# Nanobody mutations against an ATP-cone domain-containing protein

The target is an ATP-cone domain-containing protein from Lactobacillaceae, possibly a single domain of it. The site is mostly helical and mixes aliphatic side chains with polar and charged ones.

Target sequence: MDLAKSITDAKLRVIKNDGTLIEFHPDQLRAALSEFTNNPDVIKRSEVLILTQLLSYSEIKQFDLKCIVYRTLRQLRYSKVANQYYRKKLAHEL

Starting nanobody (VHH): QVQLVESGGGLVQAGGSLRLSCAASGSISSFDSMGWYRQAPGKQREVVATSILGGITVYADSVKGRFTISRDNDKNTVDLQMNNLKPEDTADYYCRALRFDSSGNLLDYWGQGTQVTVSS

A model of the two together, with the target as the first chain:
């Protein structure tokens, strides 16, 4: 699977709330998912589908990246993981 | 066992339209993702459009508003309608499909590609 390499090669940038740009690394996504589940199938399936969507960006706002993560977890029916992610990562940005 | 076959490529003048089609053969359930990628000479392959989970679509910025991806789950096809074509759209276009099997293994399929040439 080359998705992680493809994302790294594209040098996707994340625009933080203060306007600073940081480089996205796929390990950051895996670490974030691992905060909410230790199920390797949930992590792997979520990671693949999130990275596939991120291939369409050269840069992305941090809020929009979090929305992609949440939406993907919901679509995969990982509701408990999605709700925990929303509460910890998204609820404060409304 | 699963083959992706692209069609619809060709030569078109700038401002014109083409419709690419990708058909998946074999005895299969739905794919988790189907999409279109392209590679111009001397460049890396890049994503053009992706259809995820039966309703989510994502487009590269360079094609937004001009290209539309659509899936037909009954026919196991994914199409790319390309409007207002530009010379920079010239590339080999590849269909890709992703599926998780019942054991959780990721199956990653690529088509052979179809050439699109946009003349000025």

Residues are numbered sequentially along each chain, without an antibody numbering scheme. All structures and binding outcomes here are computed predictions, untested by experiment.

At the start, the binder's CDR1 forms a salt bridge from Asp32 to target Arg45. CDR2 lies against target Thr52, Gln53, Ser56, Tyr57, Arg71 and Gln75, while CDR3 meets target Met1, Arg45 and Val48. The binder's framework residues Tyr37 and Val47 rest on target Leu55. Each trial is compared with the parent, the best design up to that point.

## Trial 1: p.Gly104Ser

With p.Gly104Ser in CDR3, predicted affinity is much higher, and the variant becomes the parent. The glycine only grazes target Lys44. Serine adds a small hydroxyl suited to this charged patch, hydrogen bonding to target Asp41 and Arg45, and makes a backbone hydrogen bond with Lys44. Nearby, binder Asp101 gains a backbone hydrogen bond with target Arg45, and binder Phe100 reaches target Leu49, suggesting a better seated loop.

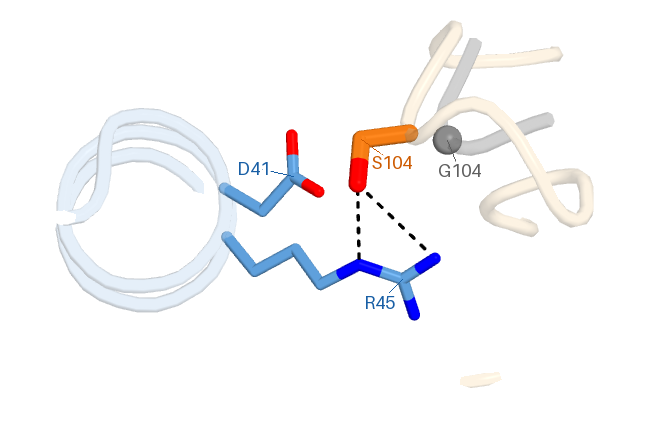
The p.Gly104Ser site, with the old residue in gray, the new side chain in orange, and target Asp41 and Arg45 in blue. The close-ups each come from a single predicted structure, whose polar contacts are dashed; only those that persist from model to model count as bonds in the text.

## Trial 2: p.Phe100Asp

The CDR3 mutation p.Phe100Asp makes the nanobody far less likely to bind, by the model, and is discarded. The parent's ring covers target Arg45, Val48 and Leu49, whereas the variant cannot be placed reliably. Aspartate could in principle pair with the arginine, but that apparently cannot replace hydrophobic cover.

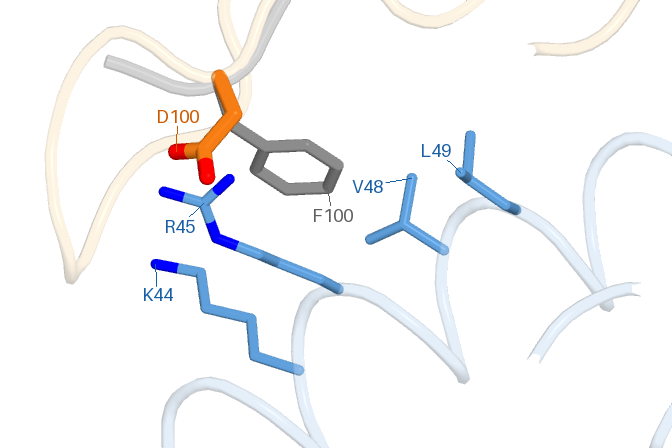
The p.Phe100Asp variant laid onto the parent's pose, with target Lys44, Arg45, Val48 and Leu49.

## Trial 3: p.Ser102Ala

Predicted affinity is about the same after p.Ser102Ala in CDR3, so the parent stays. Serine and alanine both just brush target Arg45, and the hydroxyl seems to contribute little here.

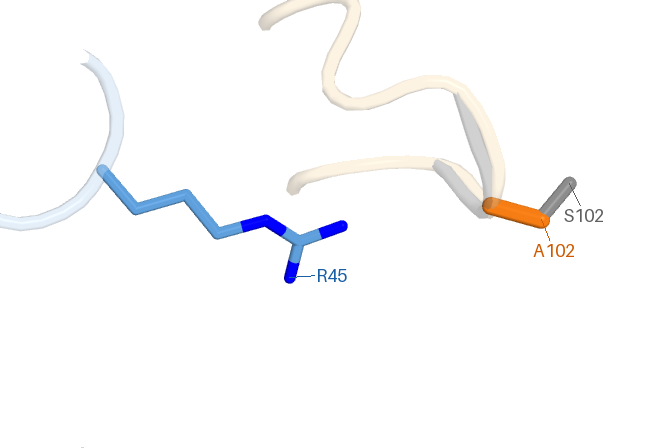
The p.Ser102Ala site beside target Arg45.

## Trial 4: p.Ser104Met + p.Leu106Lys + p.Asp108Gly

Combining p.Ser104Met + p.Leu106Lys + p.Asp108Gly in CDR3 lowers predicted affinity sharply, and none is kept. In the parent, Ser104 supplies hydrogen bonds, Leu106 touches target Met1 and Val48, and binder Asp108 also meets Met1. The variant has no dependable pose. Losing the hydroxyl or bringing a charge to hydrophobic residues could be responsible, but the effects are not separated.

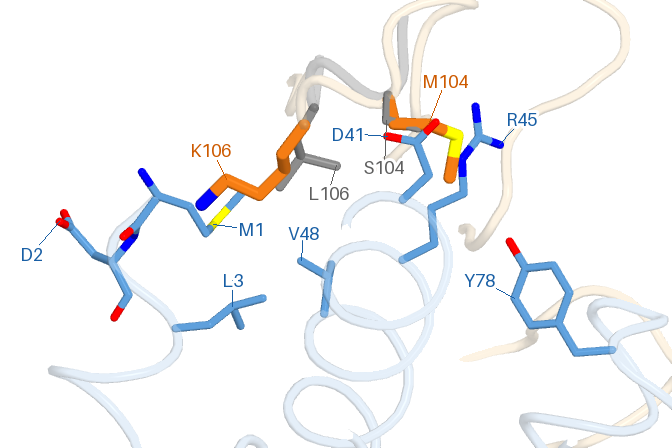
The p.Ser104Met + p.Leu106Lys sites overlaid on the parent's pose, with target Met1, Asp2, Leu3, Asp41, Arg45, Val48 and Tyr78.

## Trial 5: p.Ser33Glu + p.Tyr59Ile + p.Phe100Ile

By the model, p.Ser33Glu + p.Tyr59Ile + p.Phe100Ile is far less likely to bind, and the parent stands. Its placement on the target is uncertain. In the parent, CDR1 Ser33 only skims target Leu49 and Thr52, as CDR2 Tyr59 does target Ser56. Loss of the well-packed binder Phe100 ring is a plausible cause, though a larger, charged residue at 33 could also interfere.

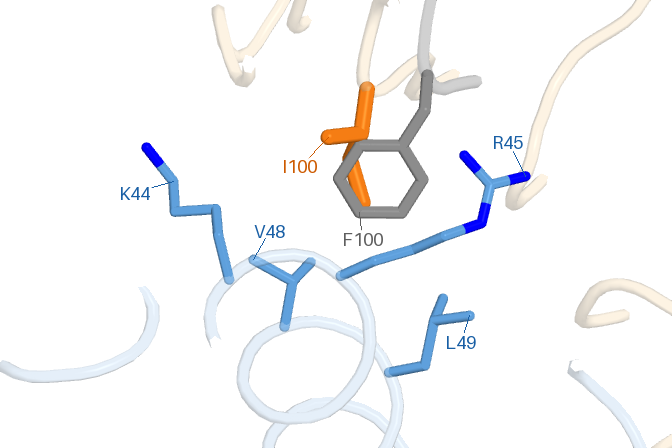
The p.Phe100Ile site with target Lys44, Arg45, Val48 and Leu49.

## Trial 6: p.Asp101Trp

In CDR3, p.Asp101Trp gives much lower predicted affinity and is dropped. Aspartate's backbone hydrogen bond with target Arg45 disappears, and tryptophan finds no lasting contact. Binder Ser104 also loses its hydrogen bonds to target Asp41, Lys44 and Arg45, which suggests that residue 101 helps shape the loop.

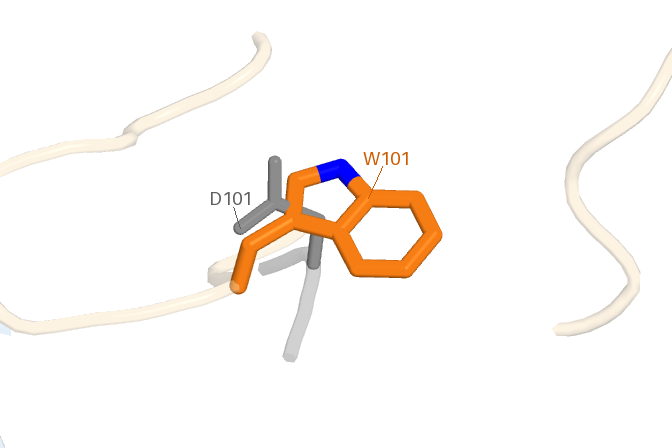
The p.Asp101Trp site, with no target residue close enough to draw.

## Trial 7: p.Leu106Val

The CDR3 mutation p.Leu106Val leaves predicted affinity essentially level, and leucine is retained. The shorter valine keeps target Val48 but gives up Met1, while binder Ser104 shifts its packing from target Asp41 to Arg45. The Met1 contact appears dispensable.

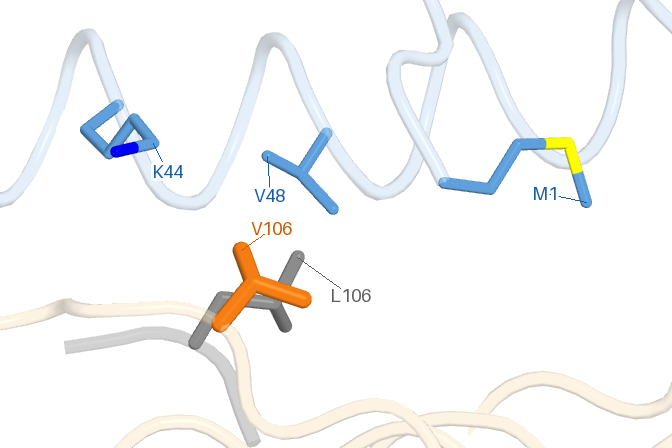
The p.Leu106Val site with target Met1, Lys44 and Val48.

## Trial 8: p.Leu53Ile

With p.Leu53Ile in CDR2, the nanobody is about as likely to bind, by the model, and the parent is unchanged. Leucine touches target Leu49, Gln75 and Leu76, while isoleucine keeps only Leu76. Binder Phe100 also loses target Leu49. The contacts do not explain why these losses cost so little.

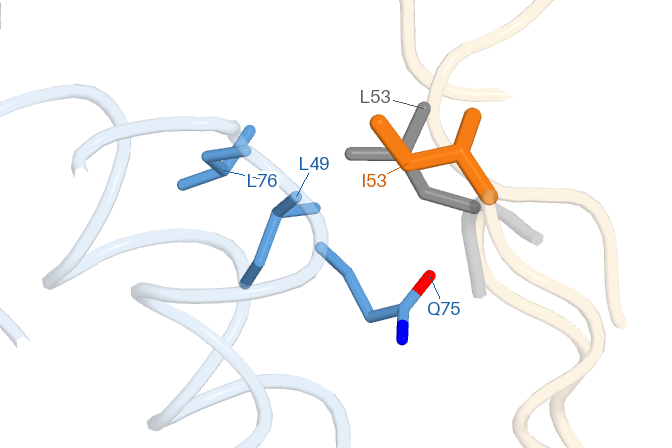
The p.Leu53Ile site with target Leu49, Gln75 and Leu76.

## Trial 9: p.Ile56Asp

Predicted affinity is lower with p.Ile56Asp in CDR2, so isoleucine stays. Its packing against target Arg71 and Gln75 gives way to a hydrogen bond with Gln75, and binder Thr50 gains contact with target Thr52. Aspartate forms no salt bridge with the arginine. Covering the carbon stems of these long polar side chains seems worth more than the new bond.

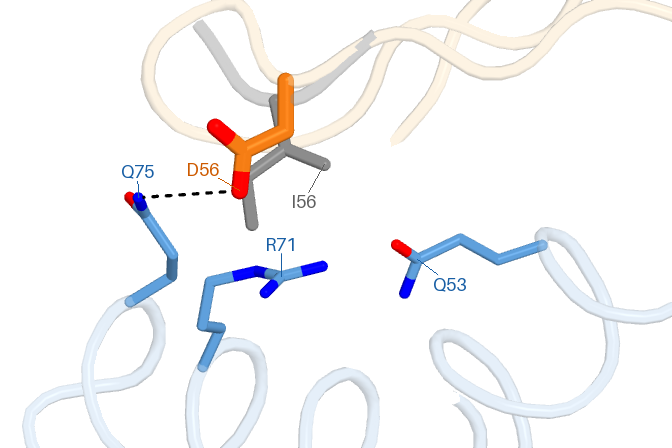
The p.Ile56Asp site with target Gln53, Arg71 and Gln75.

## Trial 10: p.Ser33Ala + p.Phe100Tyr + p.Ser104Ala

The set p.Ser33Ala + p.Phe100Tyr + p.Ser104Ala has far lower predicted affinity and is set aside. Binder residue 33 remains marginal. Tyr100 hydrogen bonds to target Asp41 and lies against Lys44 and Arg45, leaving Val48 and Leu49. Binder Ala104 has no stable contact, and Asp101 loses its backbone bond, although Asp32 regains its starting salt bridge with target Arg45. The CDR3 losses probably outweigh these gains, but no single mutation can be blamed.

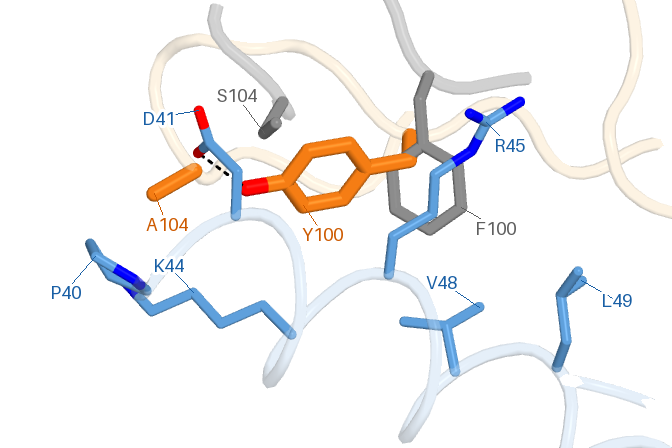
The p.Phe100Tyr + p.Ser104Ala sites with target Pro40, Asp41, Lys44, Arg45, Val48 and Leu49.

## Trial 11: p.Ile52Val

The CDR2 mutation p.Ile52Val makes binding more likely, by the model, and is carried forward. Both side chains sit against target Leu49 and Gln53, but binder Ile56 now reaches Gln53 too. Removing one carbon may let the loop settle closer to the helix.

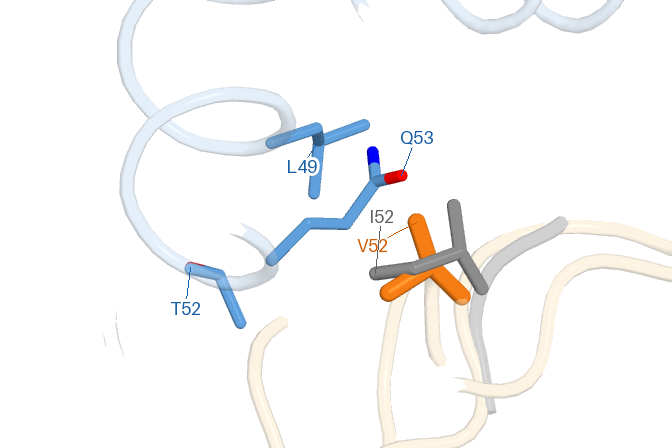
The p.Ile52Val site with target Leu49, Thr52 and Gln53.

## Trial 12: p.Val58Asn

After p.Val58Asn in CDR2, predicted affinity is lower, and the parent keeps valine. Valine spans target Gln53, Ser56 and Tyr57, whereas the polar asparagine touches only Gln53. Binder Val47 also loses target Ser56. Binder Thr50 gains target Thr52, and binder Gly54 gains a backbone hydrogen bond to target Gln75, apparently too little compensation in this parent.

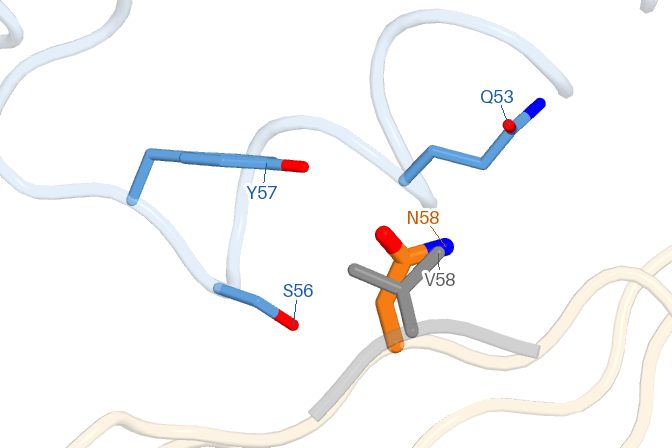
The p.Val58Asn site with target Gln53, Ser56 and Tyr57.

## Trial 13: p.Val52Lys + p.Gly54Asp + p.Leu106Ile

Together, p.Val52Lys + p.Gly54Asp + p.Leu106Ile make binding much less likely, by the model, and are not adopted. No trustworthy pose emerges. In the parent, Val52 meets target Leu49 and Gln53, binder Gly54 grazes target Gln75, and binder Leu106 rests on target Val48. A long, charged lysine may fit poorly in valine's space, though the other mutations could contribute.

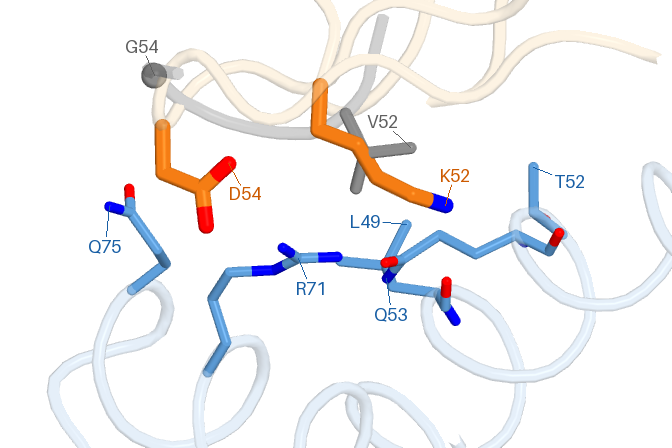
The p.Val52Lys + p.Gly54Asp sites overlaid on the parent's pose, with target Leu49, Thr52, Gln53, Arg71 and Gln75.

## Trial 14: p.Asp32Glu + p.Gly54Ala + p.Gly55Ser

Predicted affinity is higher with p.Asp32Glu + p.Gly54Ala + p.Gly55Ser, and all three enter the parent. In CDR1, Glu32 touches target Leu49 just as aspartate does. In CDR2, the glycines hardly reach target Gln75. Ala54 now makes a backbone hydrogen bond to it, and Ser55 bonds to target Arg71 and Gln75 through both backbone and side chain. These bonds, perhaps with a stiffer turn, plausibly explain the gain, although no mutation is tested alone.

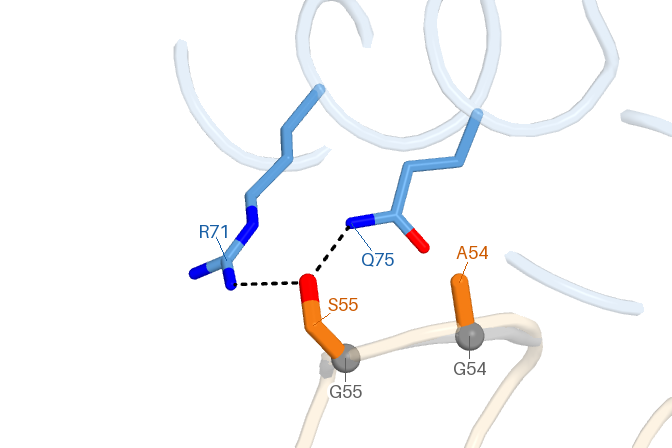
The p.Gly54Ala + p.Gly55Ser sites with target Arg71 and Gln75.

## Trial 15: p.Val58Asn

On this parent, p.Val58Asn leaves predicted affinity about the same and is not kept. As in trial 12, asparagine holds only target Gln53, losing Ser56 and Tyr57. Binder Val47 again loses target Ser56, and binder Thr50 gains target Thr52. The added CDR2 hydrogen bonds may now make the lost packing matter less.

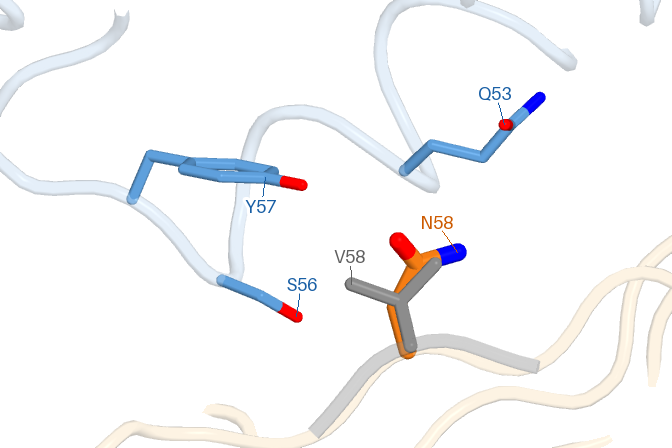
The p.Val58Asn site beside target Gln53, Ser56 and Tyr57.

## Trial 16: p.Glu32Leu + p.Val52Phe + p.Leu106Phe

With p.Glu32Leu + p.Val52Phe + p.Leu106Phe, predicted affinity falls steeply, so the parent remains. The original residues contact target Leu49, Leu49 with Gln53, and Val48, respectively, while the variant has no reliable placement. Crowding at binder position 52 would fit the earlier preference for valine over isoleucine, but the cause is unresolved.

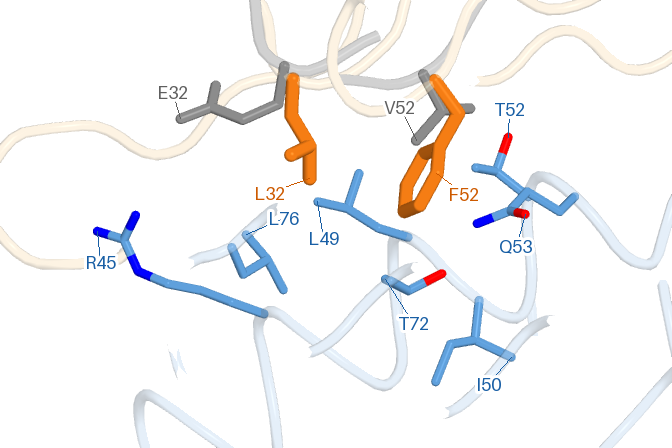
The p.Glu32Leu + p.Val52Phe sites overlaid on the parent's pose, with target Arg45, Leu49, Ile50, Thr52, Gln53, Thr72 and Leu76.

## Final design

The best design comes from trial 14 and carries p.Asp32Glu + p.Ile52Val + p.Gly54Ala + p.Gly55Ser + p.Gly104Ser. Its predicted affinity is far higher than the starting nanobody's, and its interface is modelled with confidence.

Final sequence: QVQLVESGGGLVQAGGSLRLSCAASGSISSFESMGWYRQAPGKQREVVATSVLASITVYADSVKGRFTISRDNDKNTVDLQMNNLKPEDTADYYCRALRFDSSSNLLDYWGQGTQVTVSS

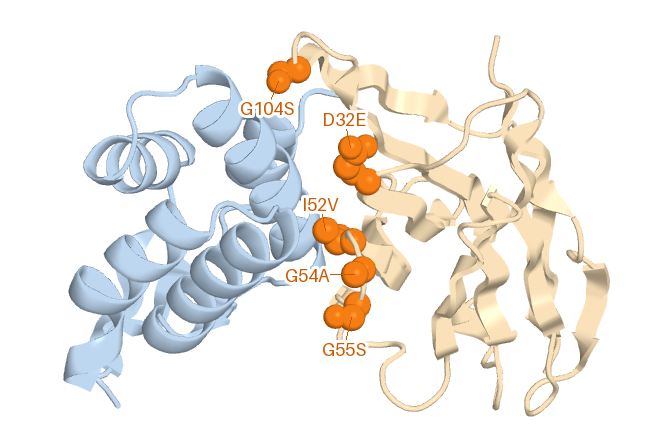
The whole final complex, with the target pale blue, the binder pale orange and side chains that differ from the start as orange spheres.

## What this target wants

The predictions favor a hydrophobic center flanked by small hydrogen-bonding residues. Centrally, binder Phe100 covers target Arg45, Val48 and Leu49, and compact binder Val52 fits against target Leu49 and Gln53. On one flank, binder Ser104, apparently supported by Asp101, engages target Asp41, Lys44 and Arg45. On the other, binder Ala54 and Ser55, introduced together with Glu32, bond to the target's Arg71 and Gln75 patch.

The model also favors aliphatic packing from binder Ile56 and, depending on the parent, Val58. It tolerates conservative mutations at binder positions 53, 102 and 106. It disfavors aspartate at 100 or 56, despite nearby target arginines, and tryptophan at 101. Combinations that enlarge residue 52 or replace Phe100 or Ser104 are also predicted to bind much more weakly.